# A nanobody at the helical face of a Barstar family protein

The starting design was a 117-residue nanobody set against a largely helical surface of its target, a Barstar family protein.

Target sequence: MWAPYDSQGRAAWLDLTTRAWRVPTPRPDRSGGEYHLDGRFVTDVPGLHCAIAEALLGPGRYFGREWNAFKDCLCGGFGVAPPFTLTWHDSEVAHRALADVVEDPEGQLSYFEEIVQLLERRGVTVVLR

Starting nanobody: DVQLVESGGGVVQPGGSLRLSCVASGYTSDIRYMGWYRQAPGKEREKVAHIFHHHLTTYADSAKGRFTISRDESKNTVYLQMNSLRPEDTAAYYCRARYGYDYDSYWGQGTLVTVSS

The predicted pose of the binder on its target:
């Protein structure tokens, strides 16, 4: 669904999921589960966030649209919380495509690598395939 | 905590090769990042290459095609194979490690590489 769009279209998809998925009451979180991410189309930052949300919660669901929102979602209240296991299939796609996307002026890790490190710091077991 | 010991530095002529080694000891099971950095006199320290999560390698532009980073998990060792060395590769080379769950970096003491005729 989001995969064939360019980065601007994927960002619009994320905005729609945010608006469509607003819930007035807290949802209980699941933890301890095993999830699989299809990495074949993770070619930009919006695509990364689309793919994560789809892996954890299913199509059309929300789990943050950028770095700060994603960090907040990992704290709970969005349907899943650490610990859990995430198997990232075809992770070389994101590794190559996001290699030059760096948030730190020193450029030590790419955005993809920072996401993996954040997940592991929050208690997610990440398996890169 | 992890301790890092580099070796393999030395003096070589332009076009030569060197292989650097960095042996990790202590608590090594959760290391997710190992990399090589270098600092030439009067310059800022810069990344040369790193290996993330066992197998994802990244190279600085100055290293691509000439240097290869690799890791031997059974020996807790990361290597930097340096080929086609140039005088501008002269620097102190440092090994760096980070855990997946931790902000702290651990550094070796460095090994000197001199490329001159």
């Amino acid at each position: 669904m989001w995969a064939p769009y360019d980065s601007q279209g994927r960002a619009a998809w994320l905005d729609l999921t945010t608006r469509a998925w607003r819930v007035p009451t807290p949802r209980p979180d699941r933890s301890g589960g095993e999830y699989h991410l299809d990495g074949r189309f993770v070619t930009d930052v919006p695509g990364l966030h689309c793919a994560i949300a789809e892996a954890l919660l299913g199509p059309g669901r929300y789990f943050g649209r950028e770095w700060n929102a994603f960090k907040d979602c990992l704290c709970g209240g969005f349907g899943v919380a650490p610990p859990f296991t995430l198997t990232w299939h075809d992770s070389e796609v994101a590794h190559r495509a996001l290699a030059d996307v760096v948030e730190d002026p020193e450029g030590q890790l790419s955005y993809f690598e920072e996401i993996v490190q954040l997940l592991e710091r929050r208690g997610v077991t990440v398996v890169l395939r | 905590d992890v301790q890092l010991v580099e070796s393999g530095g030395g003096v070589v002529q332009p076009g030569g090769s060197l292989r650097l080694s960095c042996v990790a000891s202590g608590y090594t099971s959760d290391i997710r990042y190992m990399g090589w950095y270098r600092q030439a006199p009067g310059k800022e320290r810069e990344k040369v290459a790193h290996i993330f999560h066992h197998h994802l390698t990244t190279y600085a532009d100055s290293a691509k095609g000439r240097f290869t980073i690799s890791r031997d998990e059974s020996k807790n060792t990361v290597y930097l194979q340096m080929n086609s060395l140039r005088p501008e590769d002269t620097a102190a080379y440092y090994c760096r490690a980070r855990y997946g769950y931790d902000y702290d970096s651990y550094w070796g003491q460095g090994t000197l590489v001199t490329v001159s005729s």

Every structure and outcome here came from comparing computed predictions, and none was measured. Numbering runs sequentially along each chain, not by an antibody scheme.

In the binder's CDR2, Phe52 lay against target Glu113 and Val116, while His50 and His53 hydrogen-bonded to target Glu113 and Glu120, respectively. Arg32 of CDR1 formed a salt bridge with that same Glu120, and Tyr103 of CDR3 rested on target Arg121. Each round changed the best nanobody so far, called the baseline.

## CDR2 and the helical face

Round 1 made Phe52→Pro + Leu56→Phe. The original phenylalanine covered target Glu113 and Val116, and the leucine met target His95. Built from the starting design, this variant was predicted to be the far weaker binder. It could not be placed reliably. Proline may have removed needed surface or distorted the loop, though its effect was not isolated.

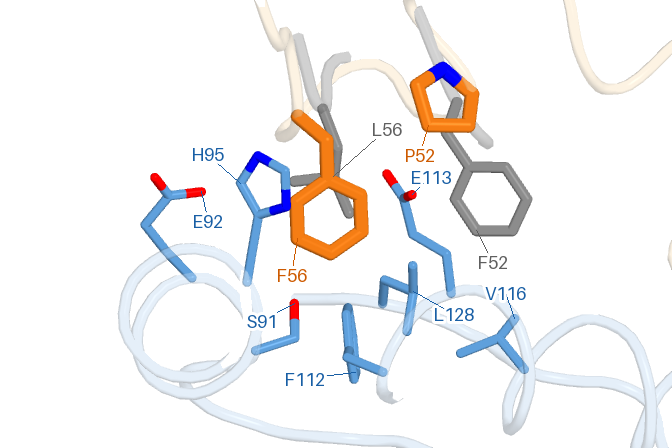
Phe52→Pro + Leu56→Phe laid onto the earlier pose, with old side chains gray, new ones orange, and target residues, including His95, Glu113 and Val116, blue. Each close-up shows one of several predicted models, with close polar atoms joined by dashes; the text goes by what most predictions agree on, which may be fewer bonds.

## Around target Gln117

Round 2 tried Thr58→Gly + Arg98→Tyr. The threonine had only grazed target His95 and Glu113, and the arginine target Leu109 and Gln117. In short, better binding was predicted, and both changes were kept. Tyr98 hydrogen-bonded to target Gln117, Gly58 made no lasting contact, and binder His50, Phe52 and His53 gained packing. A neutral side chain plausibly suited a site near positively charged target Arg121.

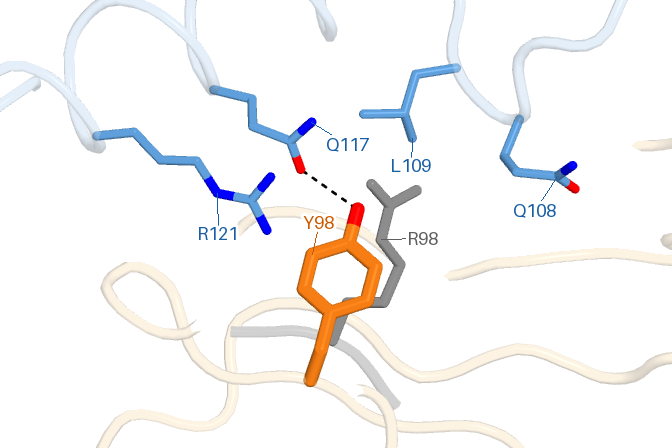
Arg98→Tyr beside target Leu109, Gln117 and Arg121.

Round 3 paired Met34→Leu + Tyr98→Arg. The methionine had no regular target partner, while the tyrosine bonded to target Gln117. Predicted affinity was lower than the baseline's. Arg98 also bonded to that glutamine but sat near target Arg121, suggesting a repulsion that outweighed a new hydrogen bond from binder Tyr103.

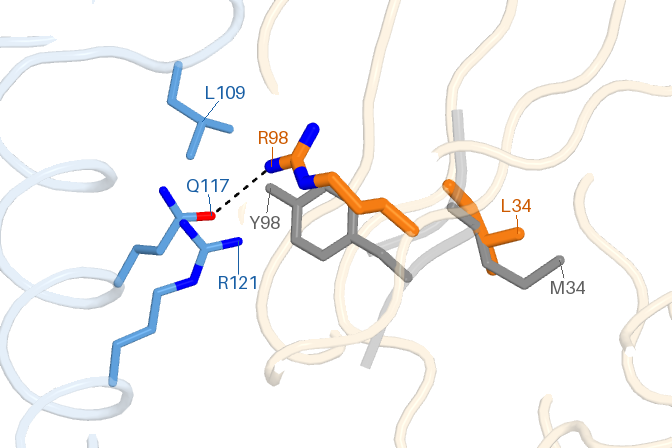
Met34→Leu + Tyr98→Arg with target Leu109, Gln117 and Arg121.

Round 4 made Asp30→Gly + Tyr98→Arg, replacing an aspartate without stable target contact and the same partner of target Gln117. Compared with the baseline, the variant was modelled as the weaker binder. Arg98 again approached target Arg121, now without the hydrogen bond. The recurrence pointed toward the arginine as the liability.

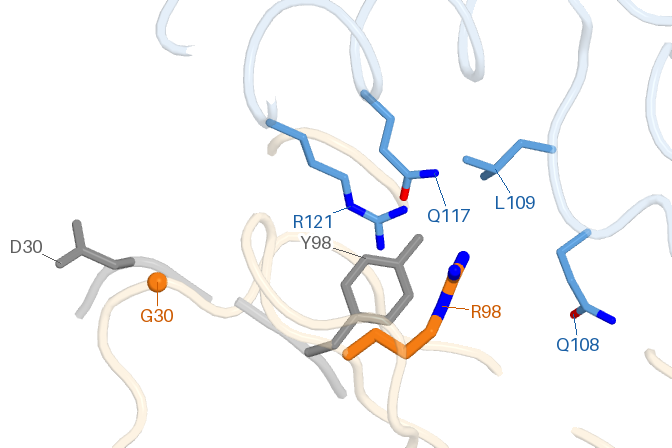
Asp30→Gly + Tyr98→Arg with target Gln117 and Arg121.

Round 5 combined His50→Tyr + Phe52→Asn + Tyr98→Leu. On the target, the histidine engaged Leu109 and Glu113, the phenylalanine those two plus Val116 and Gln117, and the tyrosine Gln117. The forecast was much worse binding. No dependable arrangement emerged, so the loss could not be traced to any one change.

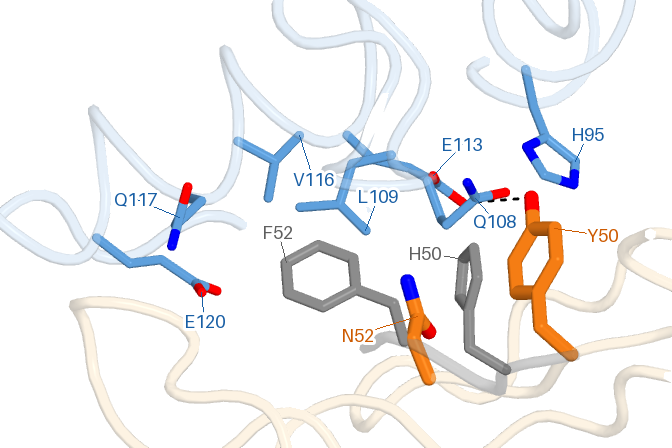
His50→Tyr + Phe52→Asn near target Leu109, Glu113 and Val116.

Round 6 introduced Arg32→Lys + Thr57→Ser + Tyr98→Phe. The old residues supplied, in order, a salt bridge to target Glu120, a backbone hydrogen bond to target His95, and the bond to target Gln117. Computed affinity fell below the baseline's. The first two interactions survived, but Phe98 only brushed target Leu109 and Gln117, making its missing hydroxyl a plausible cause.

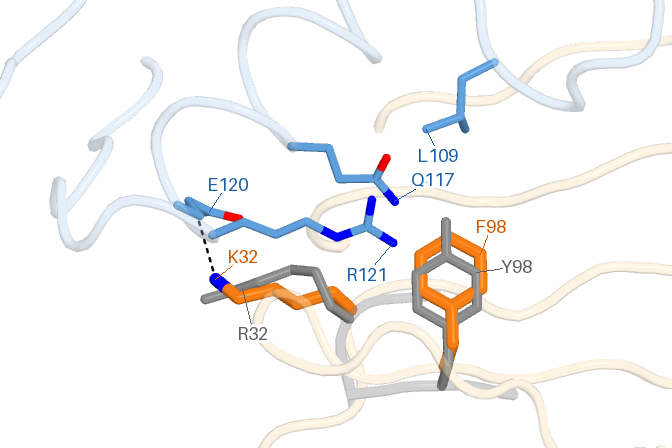
Arg32→Lys + Tyr98→Phe with target Leu109, Gln117 and Glu120.

## CDR3 from target Gln108 to Arg121

Round 7 made Thr57→Ile + Arg96→Tyr + Tyr99→Asn. The threonine's backbone bonded to target His95, while the arginine and tyrosine skimmed target Gln108 and Arg121, respectively. This variant was predicted to be the stronger binder and became the baseline. Tyr96 settled against target Gln108, perhaps offering the amide a flat surface, while Ile57 lost the backbone bond and Asn99 found no consistent partner.

Elsewhere, binder His50 gained a bond to target His95, and binder Arg32 and Tyr33 gained packing. Binder Lys47 lost its bond to the target backbone, and His50 and Phe52 left target Leu109. The benefit may have reflected this wider reseating.

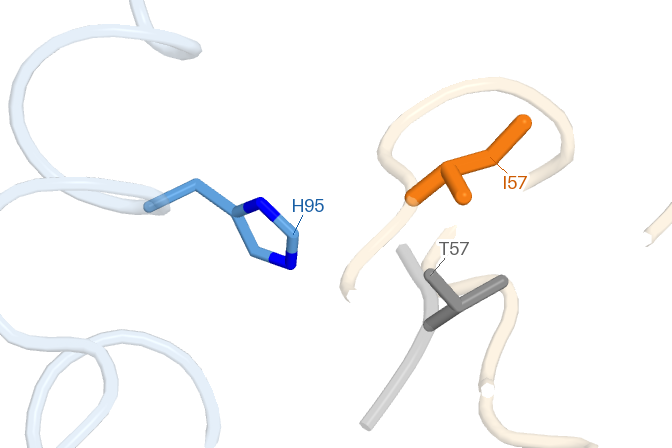
Thr57→Ile beside target His95.

Round 8 tested Gly58→Thr + Tyr96→Arg. The glycine lay just within reach of target His95, and the tyrosine leaned on target Gln108. In brief, far worse binding was expected. Thr58 made marginal contact and Arg96 still met the glutamine, but the recent gains at binder Arg32, Tyr33 and His50 vanished. This suggested that Tyr96 helped position the wider interface.

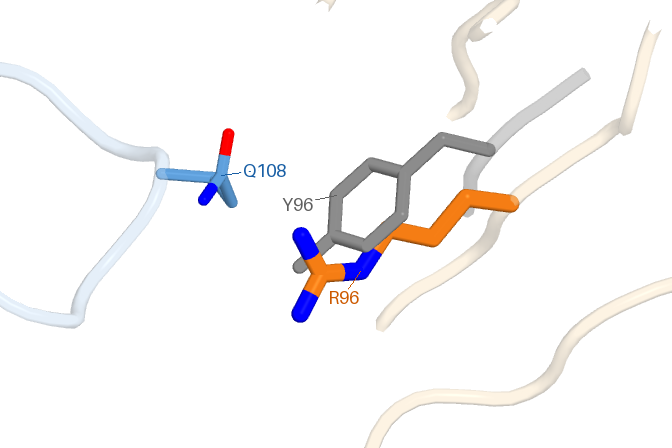
Tyr96→Arg beside target Gln108.

Round 9 brought Met34→Leu + Tyr103→Leu. The methionine still lacked a target partner, whereas the tyrosine both touched and hydrogen-bonded to target Arg121. Predicted affinity was higher than the baseline's, and both changes were carried forward. Leu103 kept the packing without the bond, and Leu34 remained unengaged. Binder Arg32 now also pressed against target Glu120, and framework Trp107 against target Gln108. A smaller residue at 103 may have allowed a closer fit.

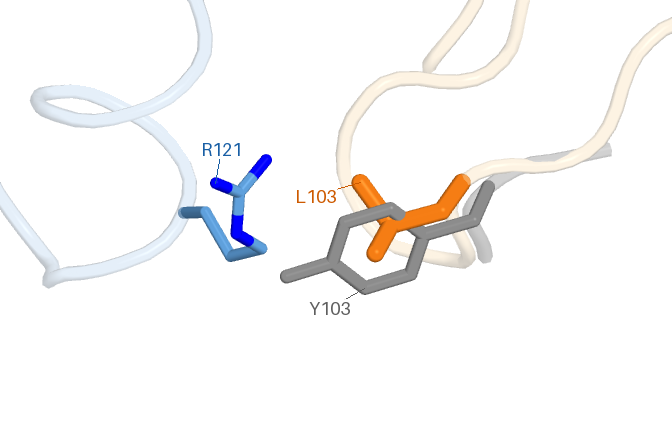
Tyr103→Leu beside target Arg121.

## The aromatic centre and its neighbours

Round 10 made Tyr33→His + Leu56→Val. The tyrosine spanned target Gln108, Leu109 and Glu113, and the leucine target Glu92, His95 and Phe112. The resulting nanobody was modelled as a much weaker binder than the baseline. Its placement was uncertain; both smaller side chains may have fallen short of their partners.

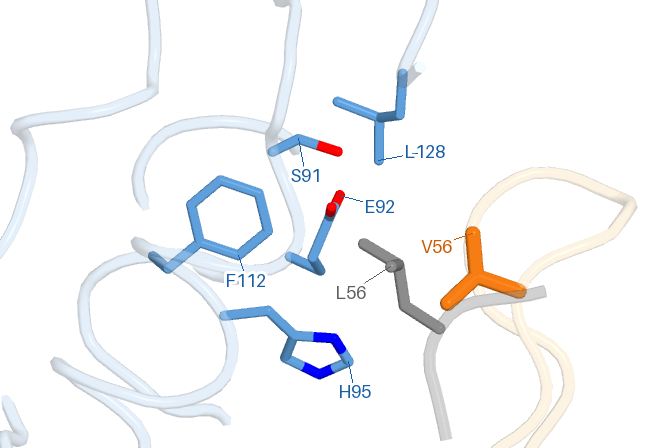
Leu56→Val near target Glu92, His95 and Phe112.

Round 11 tried Phe52→Tyr + Ile57→Thr. The phenylalanine sat among target Phe112, Glu113, Val116, Gln117 and Leu128, while the isoleucine scarcely met target His95. The prediction, in short, was much worse binding. No trustworthy complex resulted. Since earlier baselines had accommodated Thr57, the likelier cause was a hydroxyl forced into a snug, largely nonpolar site.

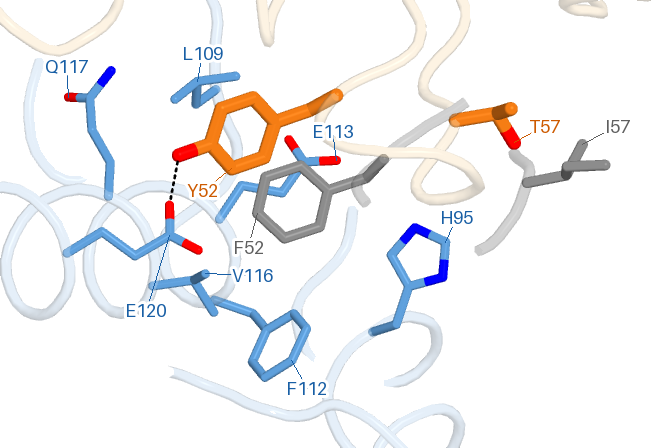
Phe52→Tyr + Ile57→Thr with target His95, Phe112 and Val116.

Round 12 combined Ile57→Thr + Tyr98→Arg + Leu103→Tyr. The isoleucine grazed target His95, the tyrosine by now rested on target Leu109, and the leucine on target Arg121. Against the baseline, expected affinity was lower. Those contacts persisted, and Arg98 even added a salt bridge to target Glu114. However, binder Arg32 lost packing and binder Gly100 lost its backbone bond to target Gln117, which apparently cost more than the new ion pair returned.

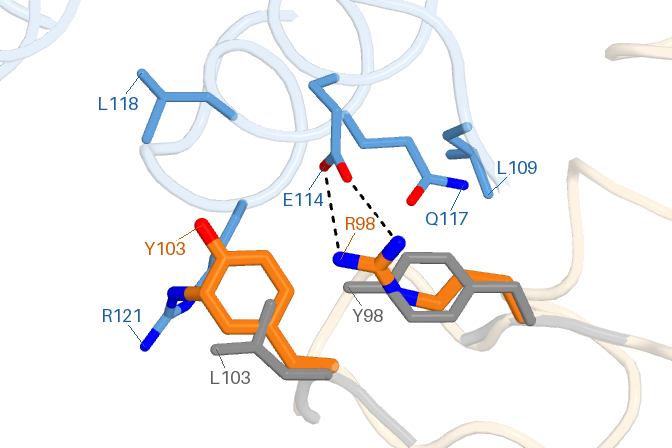
Tyr98→Arg + Leu103→Tyr with target Leu109, Glu114 and Arg121.

Round 13 made Arg32→Tyr + Phe52→His. The arginine lay along target Gln117 and paired with target Glu120, and the phenylalanine occupied the patch around target Val116. Built from the baseline, the variant was computed to bind far more weakly. It found no well-defined position, plausibly because a charge pair and a hydrophobic anchor were removed together.

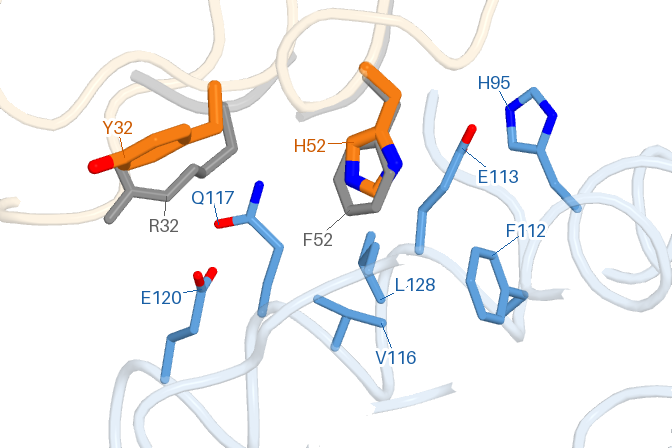
Arg32→Tyr + Phe52→His laid onto the earlier pose, near target Phe112, Val116 and Glu120.

## The contacts around target Gln108 and Glu120

Round 14 introduced Tyr96→Leu + Tyr98→Phe + Tyr101→Arg. On the target, the first ring met Gln108, the second Leu109, and the third Glu120 and Arg121. The computed verdict was far worse binding. Leu96 and Phe98 retained their partners, but Arg101 hardly reached target Arg121, and binder Arg32, Tyr33 and Phe52 each lost some packing. Opposing that target arginine with another positive charge may have contributed.

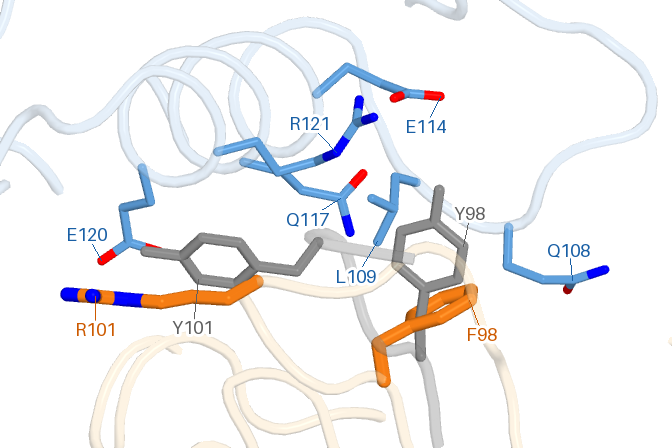
Tyr98→Phe + Tyr101→Arg with target Leu109, Glu120 and Arg121.

Round 15 paired Arg32→His + Asn99→Gln. The arginine touched target Gln117 and bridged to target Glu120; the asparagine only skimmed that glutamine. Modelled affinity was far below the baseline's. His32 offered a hydrogen bond in place of the salt bridge, and Gln99 had no persistent contact. Although CDR2 gained contacts, binder Gly100 and Tyr101 lost theirs with target Arg121. Histidine probably lacked arginine's reach and charge.

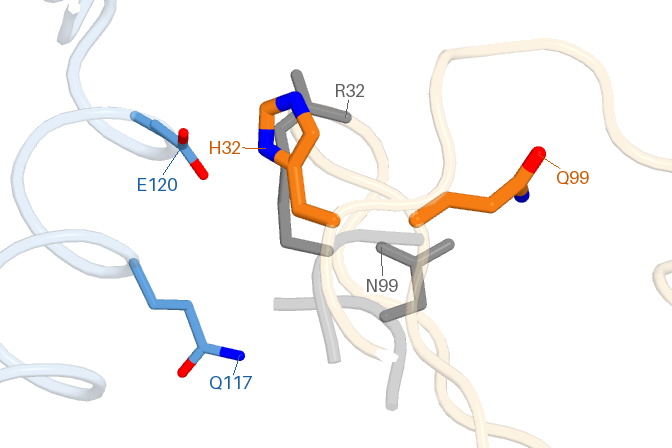
Arg32→His + Asn99→Gln with target Gln117 and Glu120.

Round 16 made Phe52→Leu + Tyr98→Trp + Gly100→Arg. The rings had covered the target's Val116 patch and Leu109, while the glycine's backbone bonded to target Gln117 and Arg121. This variant was predicted to be much the weaker binder. Its geometry was too uncertain to explain why, although lost aromatic surface at 52 and crowding in CDR3 were both possible.

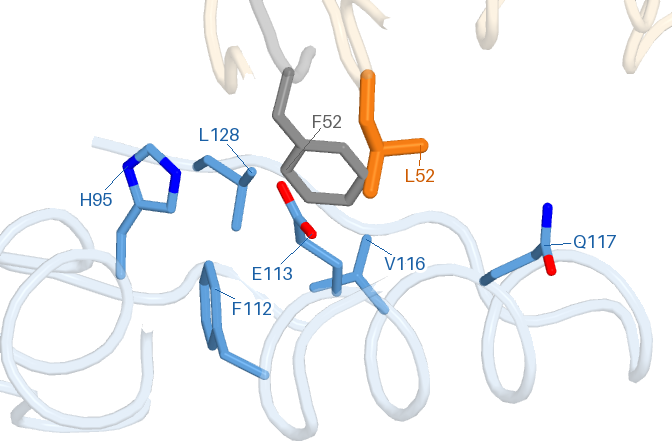
Phe52→Leu among target Phe112, Val116 and Leu128.

Round 17 tested Tyr96→Ser + Asn99→Ser. The tyrosine lay against target Gln108, and the asparagine lightly met target Gln117. Put briefly, much worse binding was predicted. Ser96 and binder Ser105 hydrogen-bonded to target Gln108, while Ser99 stayed unengaged. Binder Arg32, Tyr33 and His50 all lost contacts, as in round 8, again suggesting that the ring at 96 supported the overall fit.

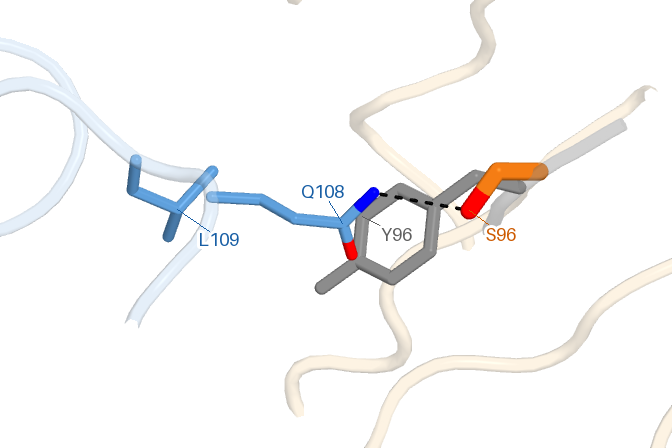
Tyr96→Ser beside target Gln108 and Leu109.

## The interface as a whole

The best design emerged from round 9 and was predicted to bind far better than the start, with a confidently modelled interface. It carried Met34→Leu + Thr57→Ile + Thr58→Gly + Arg96→Tyr + Arg98→Tyr + Tyr99→Asn + Tyr103→Leu.

Final nanobody: DVQLVESGGGVVQPGGSLRLSCVASGYTSDIRYLGWYRQAPGKEREKVAHIFHHHLIGYADSAKGRFTISRDESKNTVYLQMNSLRPEDTAAYYCYAYNGYDLDSYWGQGTLVTVSS

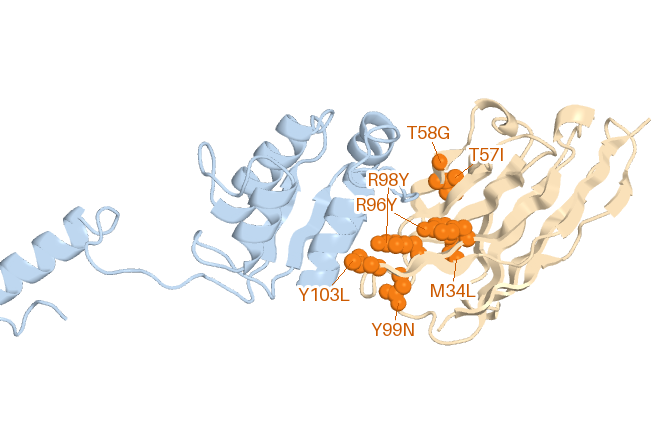
The final complex, with the target pale blue, the binder pale orange, and side chains differing from the start as orange spheres.

Because changes always came in groups, preferences at single positions remained inferences. At the centre, the predictions favored phenylalanine at binder position 52, against target Phe112, Val116 and Leu128. Around it, they favored a large aromatic side chain at 33 and leucine at 56, with histidines at 50 and 53 supplying hydrogen bonds to the target's glutamates. Target Glu120 was best served by the long, positively charged binder Arg32.

In CDR3, the predictions favored tyrosines at 96 and 98, facing target Gln108 and Leu109, and uncharged Gly100, Tyr101 and Leu103 around target Arg121. They argued against replacing Phe52, shrinking the side chains at 32, 33, 56 or 96, and placing arginine at 96, 98, 100 or 101. A new hydrogen bond or salt bridge was not enough when the surrounding packing loosened.